A nanobody against a DUF4313 domain-containing protein

The target is a DUF4313 domain-containing protein from Anaerobutyricum hallii, and the sequence used here may be just one domain of it. The binder is a nanobody of 114 residues. Every structure and outcome below comes from prediction, and none from measurement.

Target sequence: MNNKFTYTFLGNQYVLEIYKTSYINNGNLAISAVISETQESFDILTVNVDDLPYGMACLDTNNLPGIYEALMEAGLIYETGFTMKSGFNTYPVALFNVDELPELEVQN

Starting nanobody: QVQLVESGGGLVQVGGSLRLSCVVSGSVSSGYSTGWYRQAPGKRREMVADIQSNGSEIYAGSVKGRFTISRDNAKKTSYLQMNNVKPEDTGVYYCRLRDGGSYWGQGTQVTVSS

Modelled complex:
């Protein structure tokens, strides 16, 4: 139920739904978003940098400005206080309530 | 400017295999990620698989175990190996690249016949 949030990207406001999956190489949490109104894929919200505890993920704030703040405002993530660096980018680490998130599925 | 060209689509029988390729031309950073999306007739475009510059992969649940994404950074090419295909895999497959922005190819048709 509570997997929706409002996000403004390049001047356009979206209502997004988030879904969980995992990166194959290390089992890290991955979060995918679709546009609620159209059900079209929006983007992958996470970046896989290095191993993280269950429920934690780096957010792709480099490609998605303001995504961390939008998820926090919606109550979908909790602050961890950690960041991870990869190349020239520093990514905030967030904690998701993964038991409350639906799995990512291709349309059946 | 960045351009993406897909190839390898076509007709494939149920249970068969097909390999799609996406060639990237133009200037991209070393940190780009690339993926495959698909759109069936009358349906929305949906994510199939994604691969980061460090080789990290994710898959849609319905293709996990059947499809494999890979990339050759020297050739600036990504691949989608489609095995054990099903009728629901029919659609137009689009390559996507993320490098501070989002770029899409024109798509390649995959048709699964029984």
């Amino acid at each position: 139920m509570n997997n929706k949030f409002t996000y403004t990207f390049l001047g356009n406001q979206y209502v997004l739904e988030i879904y969980k999956t995992s990166y194959i190489n290390n089992g890290n949490l991955a979060i995918s978003a679709v546009i609620s109104e159209t059900q079209e894929s929006f983007d992958i919200l996470t970046v896989n940098v290095d191993d993280l505890p269950y429920g934690m993920a780096c957010l792709d704030t480099n490609n998605l400005p303001g995504i961390y703040e939008a998820l926090m405002e919606a109550g979908l993530i909790y602050e961890t206080g950690f960041t991870m660096k990869s190349g020239f980018n520093t990514y905030p680490v967030a904690l998701f309530n993964v038991d409350e998130l639906p799995e990512l599925e291709v349309q059946n | 400017q960045v351009q993406l060209v897909e190839s390898g689509g076509g007709l494939v029988q149920v249970g068969g295999s097909l390999r799609l390729s996406c060639v990237v031309s133009g200037s991209v950073s070393s940190g780009y990620s690339t993926g495959w999306y698909r759109q069936a007739p009358g349906k929305r475009r949906e994510m199939v698989a994604d691969i980061q510059s460090n080789g990290s992969e994710i898959y849609a649940g319905s293709v996990k175990g059947r499809f494999t994404i890979s990339r050759d950074n020297a050739k600036k090419t990504s691949y989608l190996q489609m095995n054990n295909v099903k009728p629901e895999d029919t659609g137009v497959y689009y390559c996507r690249l993320r490098d501070g922005g989002s770029y899409w190819g024109q798509g390649t048709q995959v048709t699964v016949s029984s």

Numbering runs sequentially along each chain and follows no antibody scheme. The site on the target is built from strands and their adjoining loops. It offers exposed backbone at S41 and F42, a hydrophobic patch around Y23, I24 and I44, the loop asparagines N25, N48 and N63, and an acidic pair, D43 and D60.

The starting nanobody meets this surface with its framework as well as its loops. Framework R45 and M47 hydrogen-bond through their backbones to target S41, CDR2 covers the hydrophobic patch and target N48, and CDR3 brings R96 and R98 to the acids. Each candidate is made from the best design so far, which I call the template, and is compared with it.

The first candidate carries D99N in CDR3. Of the two, the template and this variant, the better predicted binder is the variant. Binder residue 99 only grazes target N63, whether it is aspartate or asparagine, so direct contacts don't explain the gain. Removing a negative charge from a loop that faces target D43 and D60 may ease some repulsion. D99N is carried forward.

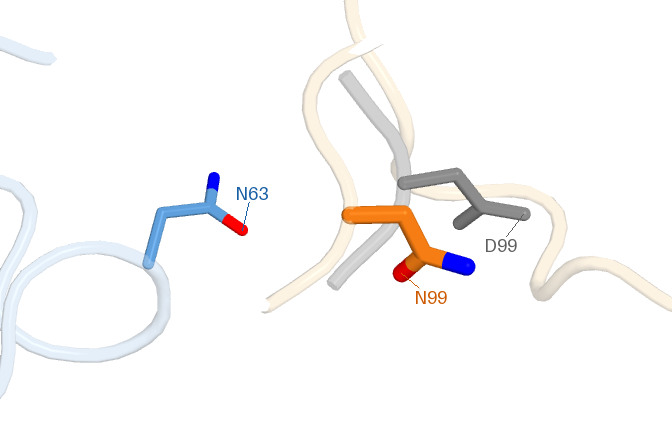
D99N is shown beside target N63, with the old side chain in gray, the new one in orange and the target in blue. Throughout, dashed lines are the polar contacts of just the one model drawn; some don't hold up in repeat predictions, and the text doesn't count them.

With I58S in CDR2, predicted binding goes down sharply. The template's isoleucine rests against target Y23 and I44, whereas the serine variant cannot be placed reliably on the target. A short, polar side chain presumably leaves that hydrophobic surface uncovered and has little to offer in exchange. The template keeps I58.

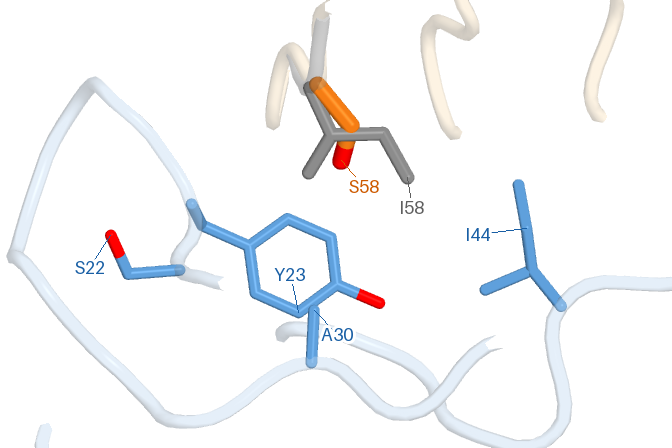
I58S is laid onto the template's pose among target S22, Y23, A30 and I44.

The computed effect of R98Y and G100E together, both in CDR3, is strongly detrimental. In the template, R98 forms salt bridges with target D43 and D60, and the backbone of G100 hydrogen-bonds to target N63. The variant has no trustworthy pose. Taking away a positive charge and adding a negative one looks a poor match for an acidic surface, although this candidate cannot apportion the damage. Neither substitution is kept.

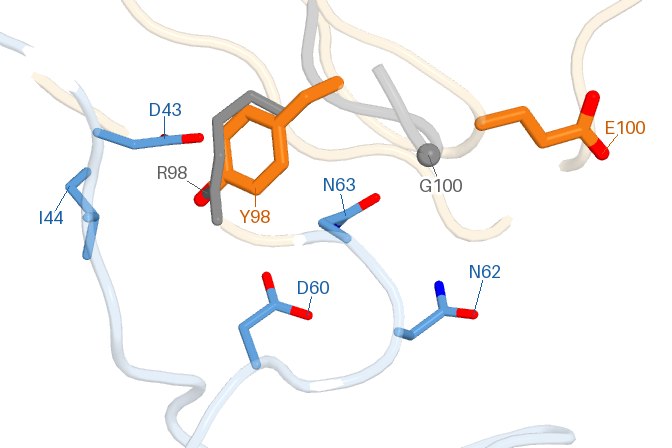
R98Y and G100E are laid onto the template's pose near target D43, I44, D60, N62 and N63.

Computationally, the binder carrying G31S in CDR1 binds comparably to the template. Neither glycine nor serine makes a lasting contact with the target. Elsewhere the backbones of binder G55 and E57 pick up hydrogen bonds to target N25, but these bring no clear advantage, and the template stays as it is.

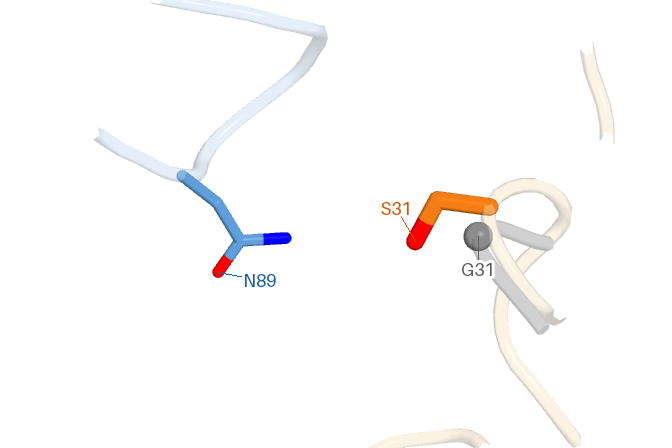
G31S is shown with target N89.

With S56T in CDR2, the modelled interaction is badly undermined. Binder S56 sits against target N48 and hydrogen-bonds to it, and with threonine there the complex becomes uncertain. Threonine still has a hydroxyl, so I suspect its extra methyl group either crowds the site or turns the hydroxyl away from its partner. The serine stays.

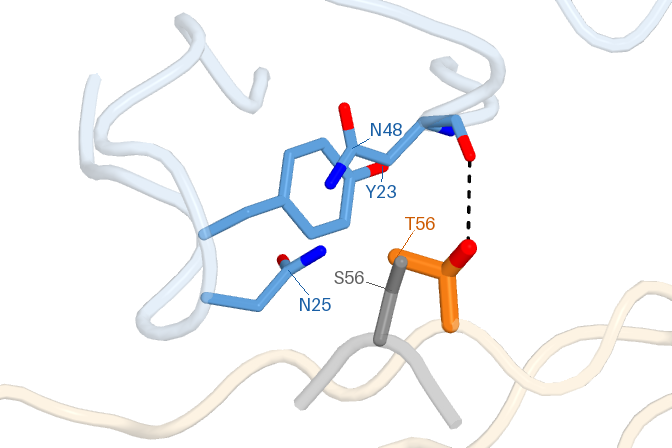
S56T is shown with target Y23, N25 and N48.

With S56T and G100H applied together, binding is expected to be greatly reduced. The template hydrogen-bonds to target N48 through S56 and to target N63 through the G100 backbone, while the variant finds no convincing position. S56T already does comparable harm alone, so we learn little about the histidine except that it fails to rescue the design. Both are set aside.

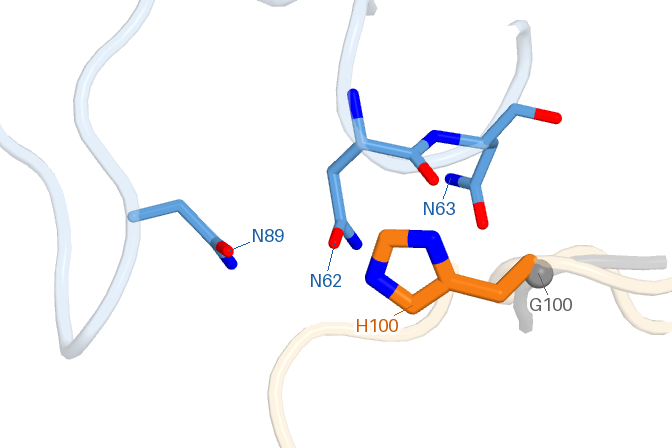
G100H is laid onto the template's pose near target N62, N63 and N89.

Between the template and the S56A variant, the better predicted binder is the template, by a wide margin. Alanine lacks the hydroxyl that serine can offer target N48, and again no dependable pose emerges. Crowding can hardly be blamed for a smaller residue. Taken with the threonine result, this suggests that the position needs both the hydroxyl and serine's compact shape.

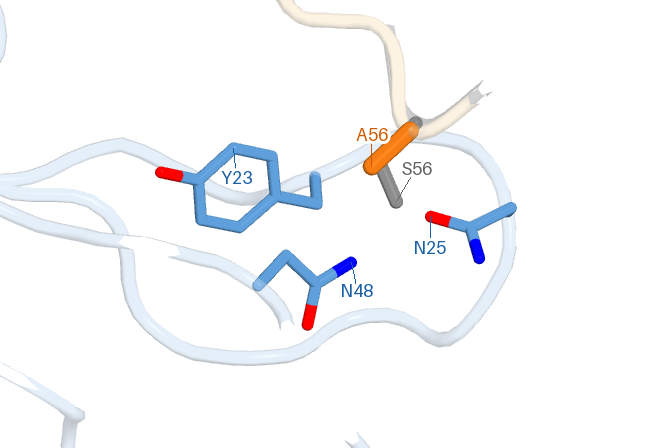
S56A is shown with target Y23, N25 and N48.

For G100E on its own, predicted binding falls steeply. The backbone hydrogen bond to target N63 survives, but the nanobody shifts on the target. A carboxylate may be unwelcome near the acidic patch, or CDR3 may need a backbone shape that only glycine adopts easily. The substitution is dropped, and its severity means the earlier loss with R98Y and G100E cannot be pinned on the tyrosine.

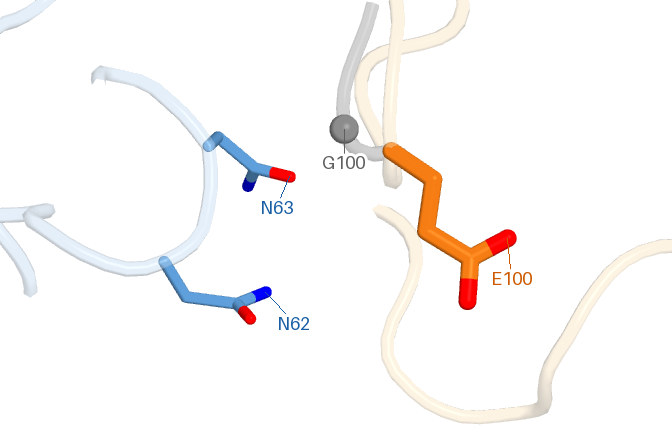
G100E is shown beside target N62 and N63.

The predicted effect of S102T in CDR3 is favorable. Neither residue holds a steady contact with the target. Elsewhere, binder S62 comes to rest on target Q107 and binder I58 loses its contact with target Y23, an exchange that doesn't obviously explain the gain. Threonine's preference for extended backbone might steady the base of the loop. S102T joins D99N in the template.

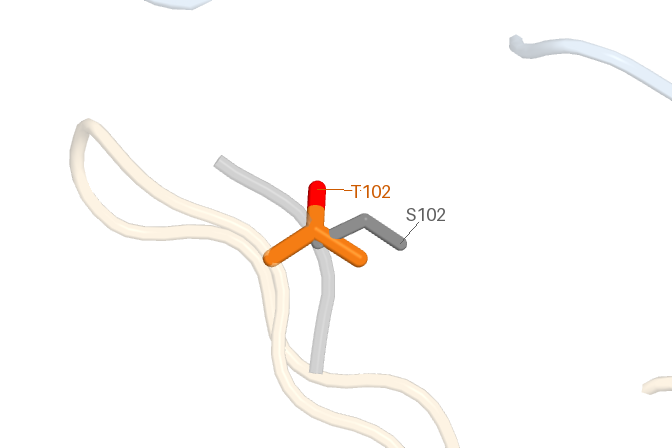
S102T is shown with no target residue close enough to be drawn.

In the computation, the binder carrying D50E and S56G, both in CDR2, binds far less favorably than the template. Binder D50 had lain against target I44 and S56 had bonded to target N48, but the variant's placement is too doubtful to read. Glycine removes the serine hydroxyl just as alanine did, which could be enough to account for the loss. The longer acid at position 50 cannot be judged separately, and neither change is retained.

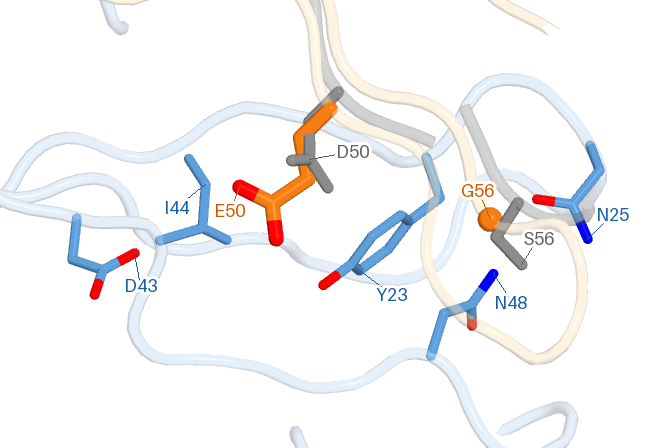
D50E and S56G are shown with target Y23, N25, D43, I44 and N48.

Q52H, also in CDR2, severely undermines the predicted interaction. Glutamine lies against target V47 and N48 and hydrogen-bonds to the N48 backbone, whereas histidine keeps only the V47 contact. The changes spread along the loop: binder S56 loses its hydrogen bond to target N48, E57 its backbone pairing with target I24, and D50 its contact with target I44. New contacts from binder I58 to target Y23 and from binder S62 to target V106 don't compensate. The rigid ring probably cannot put a donor where the flexible amide does, and Q52 stays.

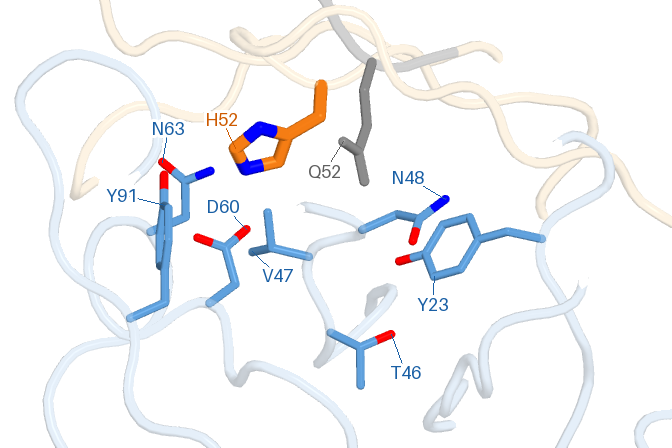
Q52H is shown among target Y23, T46, V47, N48, D60, N63 and Y91.

With R96H and R98E applied in CDR3, binding is predicted to be much reduced. In the template, R96 hydrogen-bonds to the backbone of target F42 and pairs with D43, while R98 bridges target D43 and D60 and leans on N63. The variant settles into no credible complex. Histidine is shorter and mostly neutral, and glutamate reverses the charge, so the likely cause is lost charge complementarity, though the share of each is unknown. Both arginines remain.

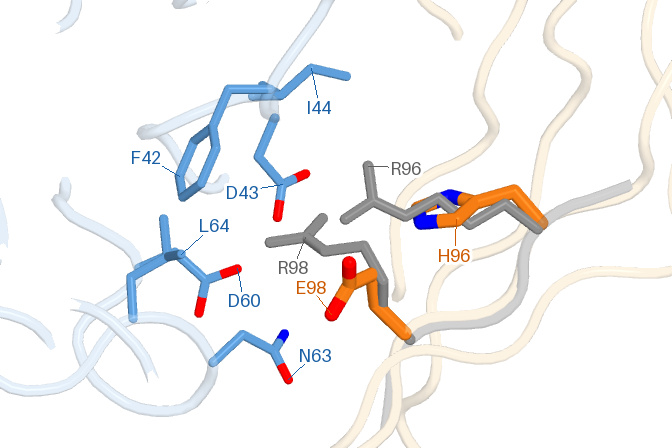
R96H and R98E are laid onto the template's pose near target F42, D43, I44, D60, N63 and L64.

The next candidate combines S33D in CDR1 with E57I in CDR2, and it is a better predicted binder than the template. Binder E57 made only a backbone pairing with target I24. Isoleucine preserves that, adds packing against I24 and gains a backbone hydrogen bond to target N25. Around it, binder S56 and I58 now touch target Y23, and I58 reaches target A30 while leaving T21. The contacts of binder D50 with target I44 and binder S62 with target Q107 are lost.

Binder S33 had no steady contact, and the new aspartate sits close to the like charge of target D60, which looks unhelpful. It is tempting to credit the isoleucine, a hydrophobic, strand-favoring residue that suits its neighbor, but neither substitution is tested alone. Both enter the template.

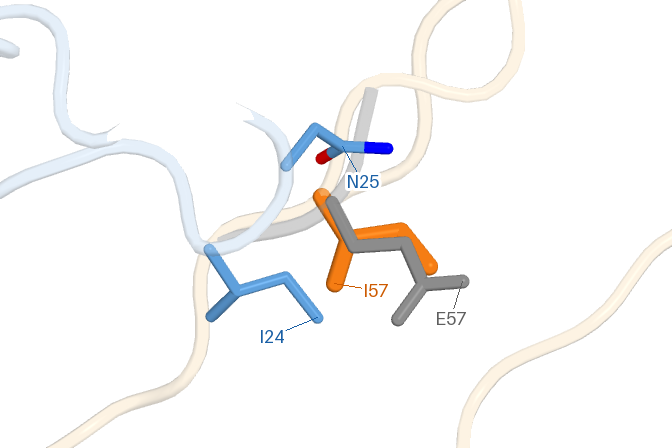
E57I is shown beside target I24 and N25.

On making I58F in CDR2, computed binding drops a long way. The isoleucine now nestles among target Y23, A30 and I44, and the phenylalanine variant has no well-defined pose. Since serine also fared badly here, I infer that both hydrophobicity and fit matter, with serine too small and polar and the aromatic ring too bulky. I58 is retained.

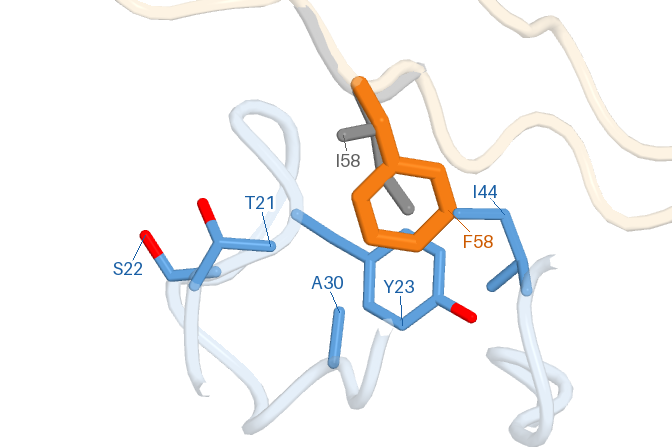
I58F is laid onto the template's pose among target T21, S22, Y23, A30 and I44.

The modelled effect of G100N in CDR3 is heavily detrimental. The backbone hydrogen bond to target N63 is present before and after, so the contacts leave this unexplained. Asparagine is neutral, which means charge cannot account for both this loss and the one with glutamate. A need for glycine's small size or backbone freedom would fit both, and the glycine stays.

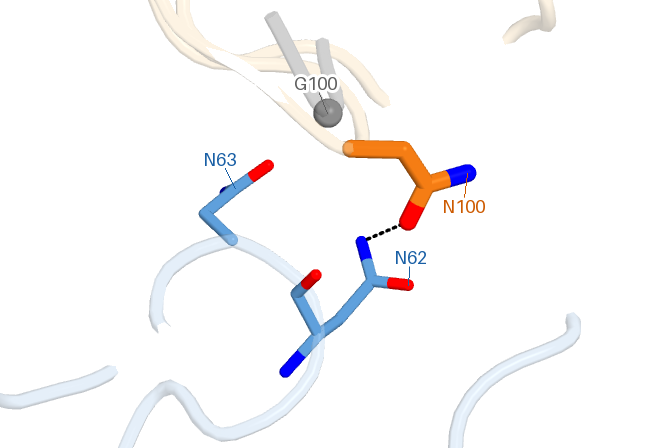
G100N is shown beside target N62 and N63.

Computationally, the binder carrying S56R in CDR2 compares very unfavorably with the template. The serine is tucked against target Y23 and N48 and still hydrogen-bonds to N48, but with arginine the nanobody cannot be positioned with any assurance. Arginine has donors to spare, yet it is probably far too long to use them in this space. That agrees with the preference for a compact hydroxyl, and the template is unchanged.

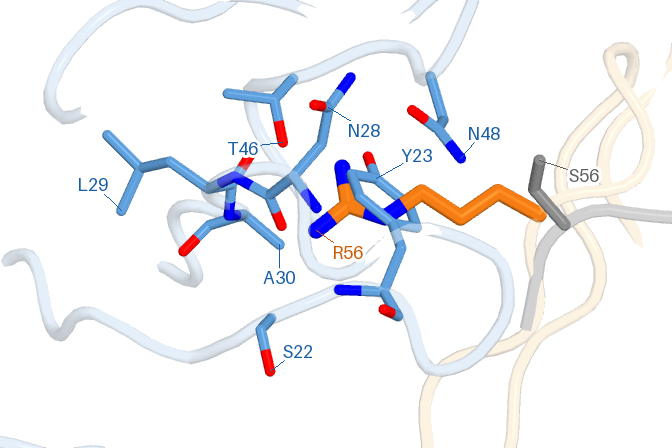
S56R is laid onto the template's pose near target S22, Y23, N28, L29, A30, T46 and N48.

With N54L in CDR2, the predicted interaction is greatly weakened. Binder N54 hydrogen-bonds to the backbone of target N48, and the leucine variant yields no reliable arrangement. Leucine is of roughly similar size but has no polar group in its side chain, so it plausibly leaves that backbone without a partner. It may also suit the CDR2 turn less well. The asparagine is kept.

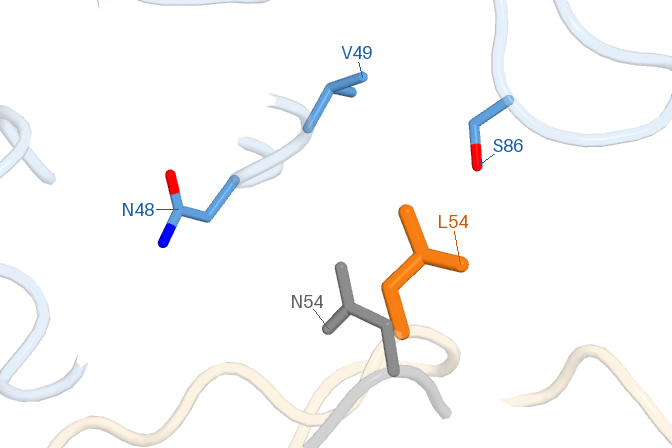
N54L is shown with target N48, V49 and S86.

With Y59H applied in CDR2, binding is expected to be reduced. Both rings lie against target I24, and the variant also gains a contact from binder K43 to target N108, so no lost contact explains the decline. The smaller, more polar imidazole is probably a poorer partner for an aliphatic side chain. The template keeps Y59.

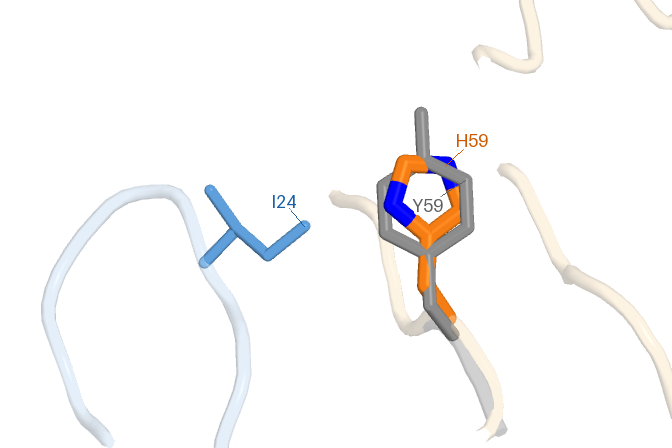
Y59H is shown beside target I24.

The best design overall carries S33D, E57I, D99N and S102T. It is predicted to bind far better than the starting nanobody, and its interface is modelled with confidence.

Final nanobody: QVQLVESGGGLVQVGGSLRLSCVVSGSVSSGYDTGWYRQAPGKRREMVADIQSNGSIIYAGSVKGRFTISRDNAKKTSYLQMNNVKPEDTGVYYCRLRNGGTYWGQGTQVTVSS

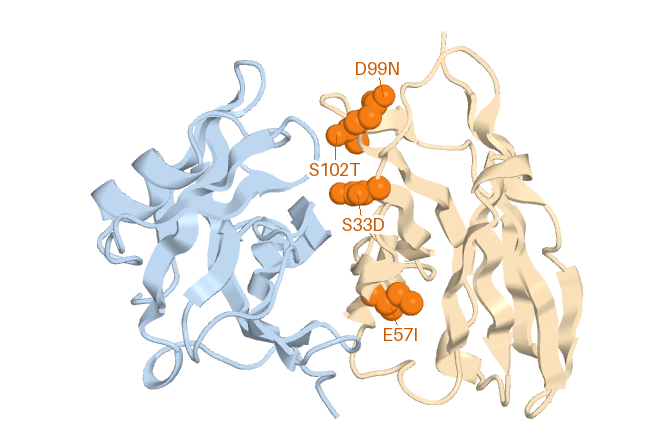
The whole final complex is shown with the target in pale blue, the binder in pale orange and the side chains that differ from the start as orange spheres.

The predictions favor a binder whose CDR2 fits this target closely. Around target N48 they want polar side chains of particular shapes: the amides of Q52 and N54 and the small hydroxyl of S56. On the hydrophobic patch they favor isoleucine at binder position 58, against target Y23, A30 and I44, and tyrosine over histidine at 59, against target I24. Isoleucine at 57 also packs against I24 while keeping the backbone pairing, though its benefit is seen only together with S33D. The framework contacts along target T38 to S41 persist in the final design, but no substitution tests them.

In CDR3, the predictions favor keeping R96 and R98 opposite target D43 and D60, on the evidence of paired substitutions, and glycine at 100 beside target N63. They also prefer a neutral amide to an acid at 99 and threonine to serine at 102, so positions with little or no direct contact are worth exploring. The changes they count against are stripping positive charge from this loop, giving position 100 a side chain, making 56 or 58 either larger or smaller, and replacing the amides that hold the backbone of target N48.